# Shaping a nanobody for the ATP synthase epsilon chain

The target is a bacterial ATP synthase epsilon chain: MAENQTKLHCVVVTPEKALVDQASDSLVIPLFDGEMGILPNRAALVSKLGFGCLRIRNGSTDSFFFIEGGTVQISKNIVTLLTPRATELAALDVTSAKALIESNLEGKTANERSKLKERARAIVRASSKLNRK

The starting nanobody, numbered sequentially along its chain, is: QVQLVETGGGLVQPGGSLRLSCTASGFTVGEYFMNWVRQAPGKGLEWLSSIIGDDGMTTYADSVKGRFTISRDNAKNTLYLQMNSLQPDDTAVYFCARVDVRPGEGVKWYWGQGTQVTVSS

Modelled complex:
């Protein structure tokens, strides 16, 4: 007896527009405290996103997006990331991020420097997923 | 026809409380991803809170966690935001918003017209 195949639907939304609407077999999402793998038919979840990489796997294809915080909600195989900003991983400016990490960030407060460098380091970590197999 | 109407805004002193209401028509609030979002003067949109699912699961932005409470009354088709311990930084237009997630058909936001909250002594 063959089992019915169930897919996730991944939606990435900002208040201004929807950026992603894809079917997927599995996801890896960047929670505030680590990455989490998502398969179909899991229990409902609401949690906070951190800076990090969303991986959308569908068949043999992976899609990657850099997520800049927000909320993830999982319900009935729909995974919605509500985020202030998401960027296709290939479009990230990794060179600028690496330079920013090494910068003194003159004119910024300590808190501003920490946030900017946290984001930049997350960009660099996320970008390695495209460049390494 | 989908319509969202926010009420309950106004002027309040620092430390005060307000309860915002959002009355929906044309759909059932319990069936959709319902949100509160605000826009302070000269700033972008800031997501505050969501309520979703049959269980009414809630989440909050760090900036309002512990002070704001989202709720809904499905019988009255109304979404609420209880706001306590208000400070001047909370001054903004507050929007009720529905997100339609229809896989393969895109995502659409439905917004109310907003209600002004001003926190000032």
């Amino acid at each position: 007896m063959a089992e019915n195949q169930t897919k996730l639907h991944c939606v990435v939304v900002t208040p201004e527009k929807a950026l992603v609407d894809q079917a997927s077999d599995s996801l890896v999402i960047p929670l505030f405290d680590g990455e989490m793998g998502i398969l179909p038919n899991r229990a409902a979840l609401v949690s906070k996103l951190g800076f990090g990489c969303l991986r959308i796997r569908n068949g043999s294809t992976d899609s990657f997006f850099f997520i800049e915080g927000g909320t993830v909600q999982i319900s009935k195989n729909i995974v919605t990331l509500l985020t202030p900003r998401a960027t296709e991983l290939a479009a990230l400016d990794v060179t600028s991020a690496k330079a920013l990490i090494e910068s003194n960030l003159e004119g910024k407060t300590a808190n501003e420097r920490s946030k900017l460098k946290e984001r930049a380091r997350a960009i660099v970590r996320a970008s390695s997923k495209l460049n390494r197999k | 026809q989908v319509q969202l109407v926010e009420t309950g805004g106004g002027l309040v002193q620092p430390g005060g409380s307000l309860r915002l209401s959002c009355t929906a028509s044309g759909f059932t609030v319990g069936e959709y991803f319902m949100n509160w979002v605000r826009q302070a003067p000269g700033k972008g949109l800031e997501w505050l809170s969501s309520i979703i699912g049959d269980d009414g699961m809630t989440t909050y932005a760090d900036s309002v966690k512990g002070r704001f409470t989202i709720s809904r009354d499905n019988a009255k088709n109304t979404l609420y935001l209880q706001m306590n311990s208000l400070q001047p930084d909370d001054t903004a237009v507050y929007f009720c918003a529905r997100v339609d997630v229809r896989p393969g058909e895109g995502v659409k936001w439905y917004w109310g017209q907003g209600t002004q909250v001003t926190v000032s002594s």

All structures and outcomes here come from computation, and none has been measured in an experiment.

## Around the three CDR loops

What happens when CDR2 takes I52V and M57F together? The modelled interface improves greatly, and this variant becomes the parent for the next step. M57 only grazes target V46, whereas F57 lies against both V46 and S47. The shorter V52 keeps target V46 but gives up Q73. The ring's broader contact is a plausible source of the gain, though this step cannot separate the edits.

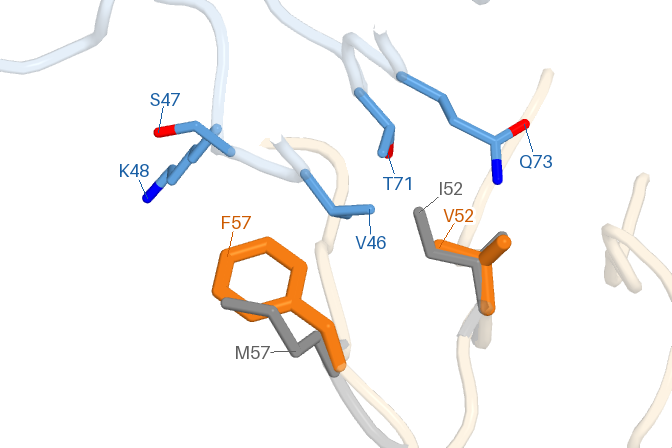
M57F and I52V near target V46, S47 and Q73, with the old binder laid onto the new pose, old side chains gray, new ones orange and target residues blue. In every panel, a dashed line is a polar contact in that particular model; some don't hold up in repeat predictions, and the text doesn't count them.

How do two tyrosines fare, F33Y in CDR1 and V107Y in CDR3? The calculation strongly disfavors them, so the parent stays. In the parent, F33 meets target T71 and L82, and V107 meets target V13 and A18. The variant cannot be placed reliably, so crowding by either tyrosine is only a guess.

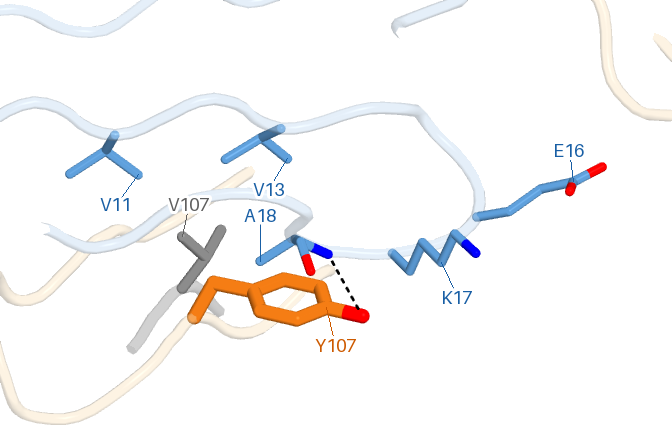
V107Y beside target V11, V13 and A18.

What about D54K in CDR2 with P103A in CDR3? This pair is predicted to bind more tightly, and both edits carry forward. Position 54 has no lasting target contact either way. A103 loosens proline's contact with target H9 and I78, while binder V101 picks up I78. The loop may settle differently, but the contacts do not clearly explain the gain.

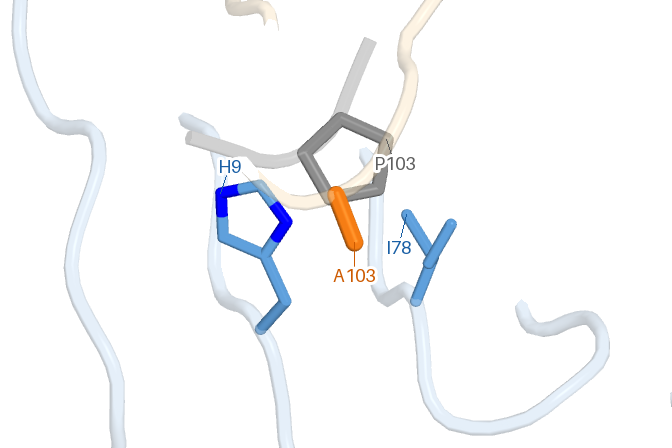
P103A beside target H9 and I78.

## Facing the target's strands

Does F33W in CDR1 combine usefully with F57R in CDR2? The modelled interface is about as good as before, and the parent is kept. W33 adds target T80 to phenylalanine's contacts with T71, Q73 and L82. R57 loses target S47 but stays against V46 and hydrogen-bonds to its backbone. Both edits could be neutral, or their effects could cancel.

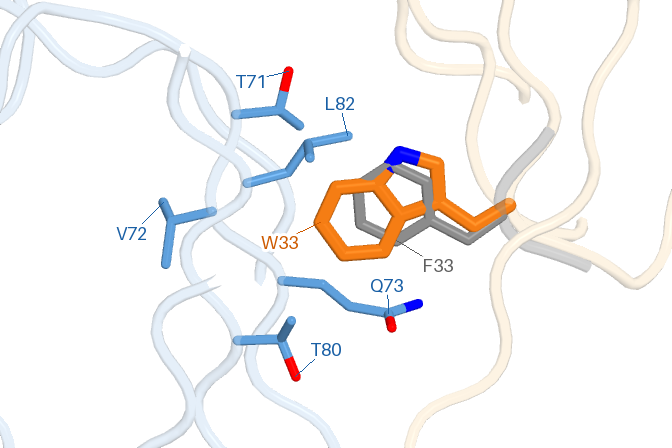
F33W among target T71, Q73, T80 and L82.

What does F33L do alone? The modelled interface deteriorates, and the edit is dropped. Leucine holds on to target L82 but loses T71 and Q73. Being hydrophobic is apparently not enough here: a broad, flat ring can span neighboring strand residues that leucine misses.

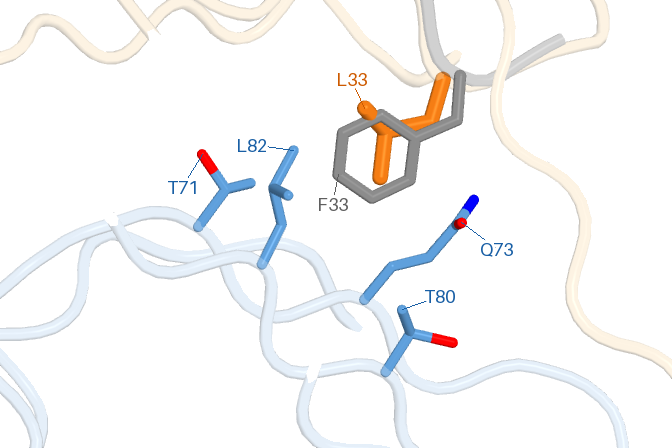
F33L among target T71, Q73, T80 and L82.

How does CDR2 respond to F57T? Predicted binding is much weaker, so F57 stays. Threonine still meets target V46 but no longer reaches S47. Its short, branched side chain probably covers too little of this patch, much as methionine made only light contact there.

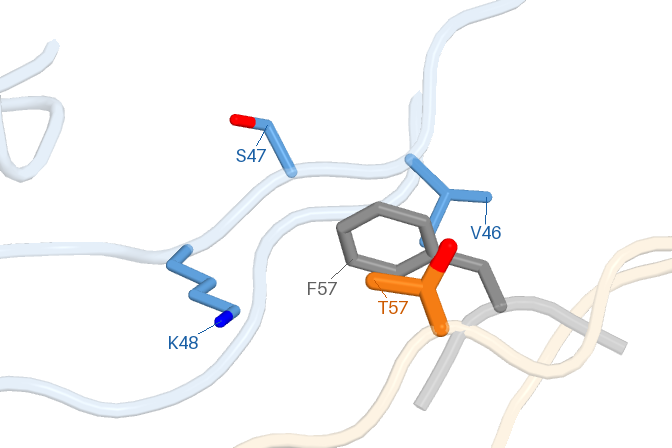
F57T beside target V46, S47 and K48.

What comes of pairing F33R with V101I in CDR3? The pair is heavily disfavored by the calculation and is set aside. The parent's F33 covers target T71, Q73 and L82, while V101 nestles against target V11, I78 and T80. No dependable arrangement emerges for the variant. Burying a charge or adding bulk could each be responsible.

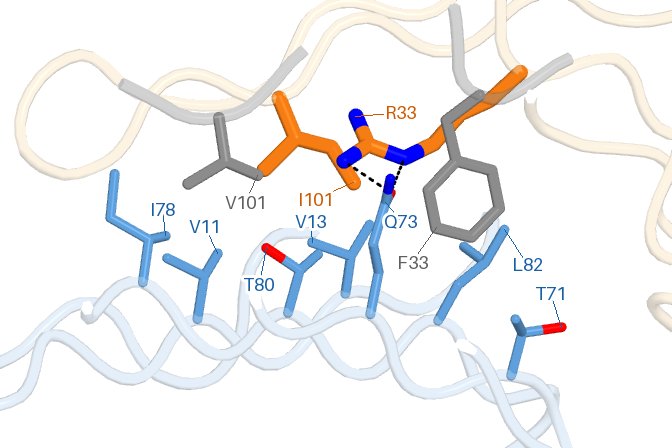
V101I and F33R with target V11, T71, Q73, I78, T80 and L82.

Do V52L and F57Y suit CDR2? The modelled interface deteriorates sharply, and neither is kept. In this parent, V52 touches target V46 and Q73, and F57 touches target V46 and S47. The variant's position on the target is uncertain, leaving it open whether leucine's shape, tyrosine's hydroxyl or both are at fault.

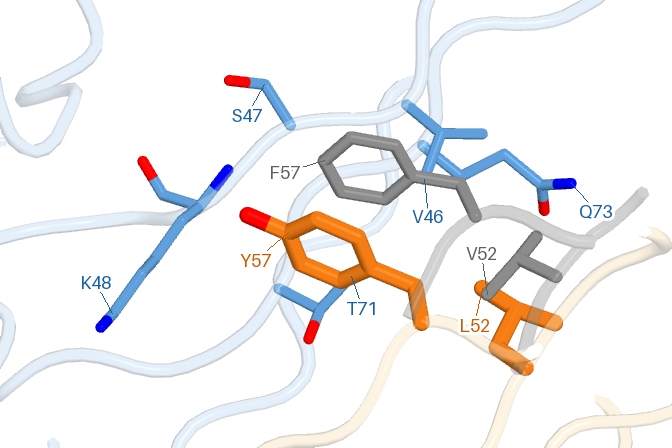
F57Y and V52L near target V46, S47 and Q73.

What if F33L comes with V52I? The variant is predicted to bind more weakly, and the parent stands. I52 reaches the same target residues as valine, V46 and Q73, while L33 again keeps only target L82. This resembles F33L alone, suggesting that extra bulk at 52 does not make up for the missing ring.

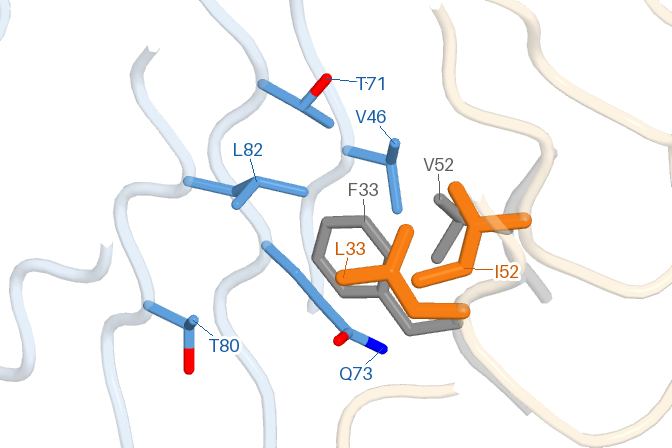
F33L and V52I with target V46, T71, Q73 and L82.

How does CDR3 take V101L with G104K? Predicted binding falls steeply, and both edits are discarded. The parent's V101 sits against target V11, I78 and T80, and G104 just brushes target H9. Leucine branches differently from valine, and lysine restricts a backbone that glycine leaves flexible. Either might disturb the loop, but there is no trustworthy model of this complex to check.

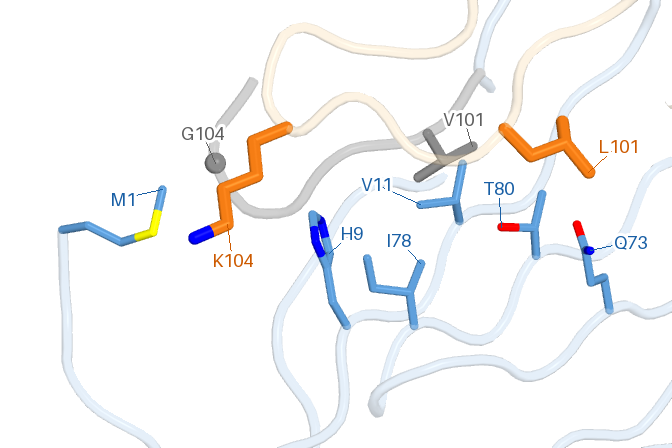
V101L and G104K near target H9, V11, I78 and T80.

## The patch around target T71 and V46

What does F33W do by itself? The modelled interface improves, and W33 joins the parent. The larger ring keeps target T71, Q73 and L82 and extends to T80, which likely accounts for the gain. CDR3 shifts too: A103 takes over target I78 from V101, and V107 loses target A18. In hindsight, F57R probably offset this benefit when the two were paired.

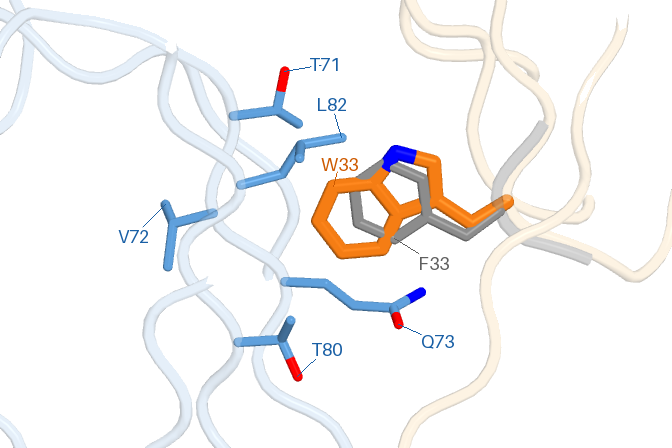
F33W with target T71, V72, Q73, T80 and L82.

And S50N, in CDR2? The calculation disfavors it by a wide margin, so serine remains. S50 only skims target T71 and L82, whereas N50 hydrogen-bonds to T71 and presses against L82. Further hydrogen bonds appear elsewhere, yet binder V37, V52 and T59 lose target P15, V46 and K48, respectively. The larger side chain may shift the whole fit, and new hydrogen bonds need not repay the cost of taking polar groups out of water.

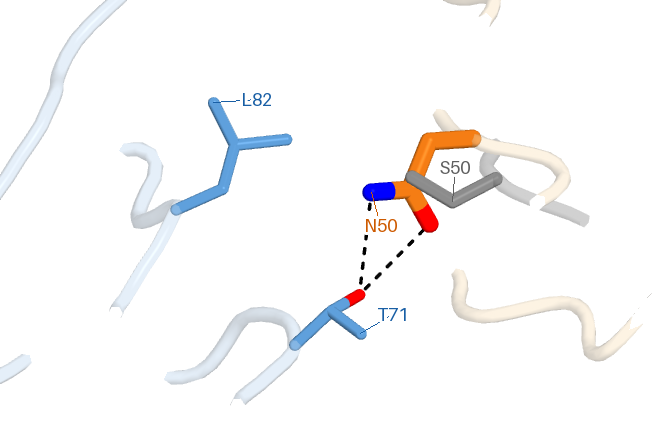
S50N beside target T71 and L82.

Does V52I matter on its own? Predicted binding is essentially unchanged, and the parent keeps valine. Both side chains rest against target V46, so the extra carbon seems to add little. This points to M57F as the main contributor in the first step, although the surrounding design has since changed.

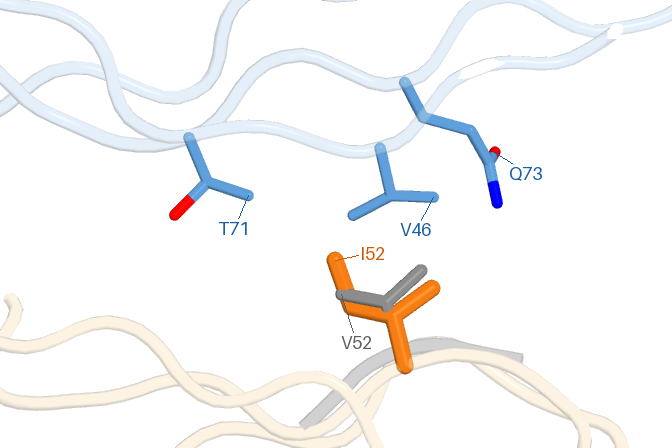
V52I near target V46, T71 and Q73.

## CDR3 and the ends of CDR1 and CDR2

What follows from N35D in CDR1 with G104R in CDR3? The modelled interface deteriorates badly, and the parent is retained. Its N35 lightly touches target L82, and its G104 lightly touches target H9. The variant has no reliable placement. A charge beside leucine could be costly, as could losing glycine, but neither edit is tested alone.

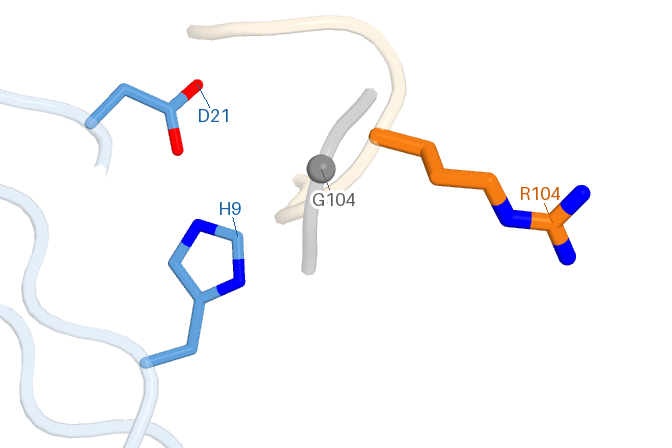
G104R near target H9 and D21.

What is the effect of R102F in CDR3? The calculation shows no real preference, so R102 stays. Neither arginine nor phenylalanine makes a persistent target contact here. An aromatic ring presumably offers little without a surface to lie against.

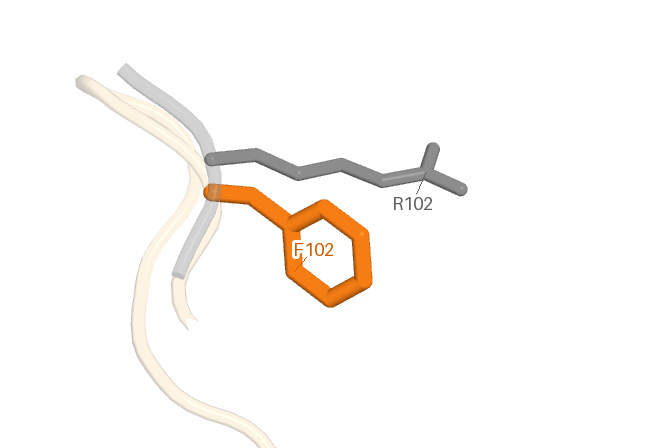
R102F, with no target residue close enough to be drawn.

How do N35S in CDR1 and T59F in CDR2 fare together? The variant is predicted to bind far more weakly and is not adopted. In the parent, N35 sits at the edge of target L82, while T59 contacts target K48 and hydrogen-bonds to T71. A phenylalanine side chain cannot make that bond and needs more room. Still, the variant's geometry is uncertain, and N35S may share the blame.

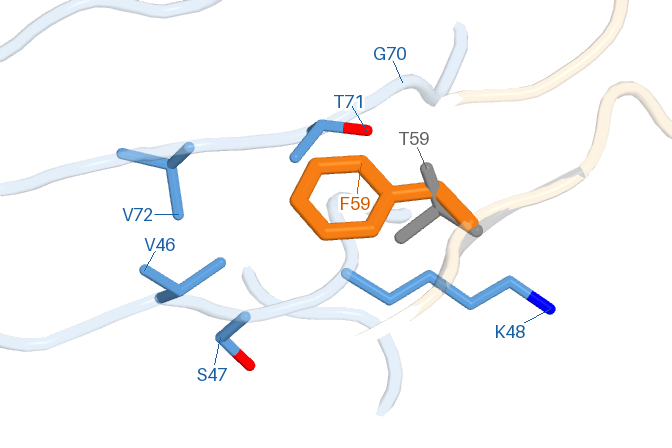
T59F near target V46, K48 and T71, with the variant laid onto the parent's pose.

## What this target wants from a binder

The best design carries F33W, I52V, D54K, M57F and P103A, and is predicted to bind much more tightly than the start, with a confidently modelled interface: QVQLVETGGGLVQPGGSLRLSCTASGFTVGEYWMNWVRQAPGKGLEWLSSIVGKDGFTTYADSVKGRFTISRDNAKNTLYLQMNSLQPDDTAVYFCARVDVRAGEGVKWYWGQGTQVTVSS

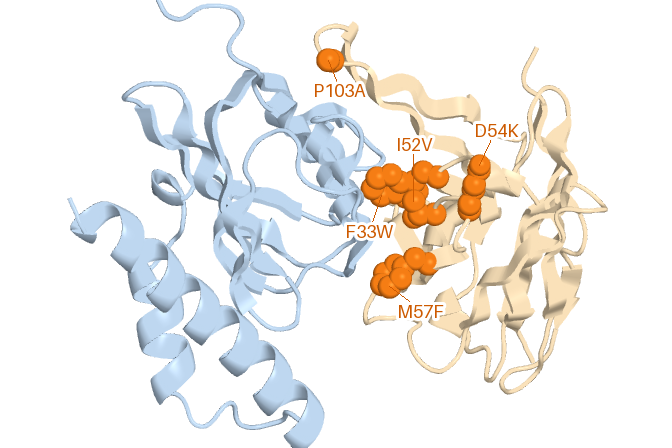
The whole final complex, with the target pale blue, the binder pale orange and side chains that differ from the start as orange spheres.

The predictions favor broad aromatic side chains against the target's strands. At binder position 33, facing target T71, Q73, T80 and L82, tryptophan is preferred to phenylalanine, and phenylalanine to leucine. At 57, phenylalanine covers target V46 and S47 and does far better than threonine. Beside it, position 52 accepts valine or isoleucine.

Smaller residues surround these rings. The favored design keeps serine at 50 and a hydrogen-bonding threonine at 59, while V101, A103 and V107 meet target V11, I78 and V13, respectively. Binder V37, L45, W47, W109 and W111 form a hydrophobic cluster around target P15, although no step tests them.

The calculations argue against leucine at 33, threonine at 57 and asparagine at 50, despite the hydrogen bonds that asparagine brings. They also disfavor every pair that alters N35 or enlarges T59, V101, G104 or V107, though the individual effects remain unresolved. Overall, they favor adding surface where a ring can lie across the target while keeping its neighbors compact.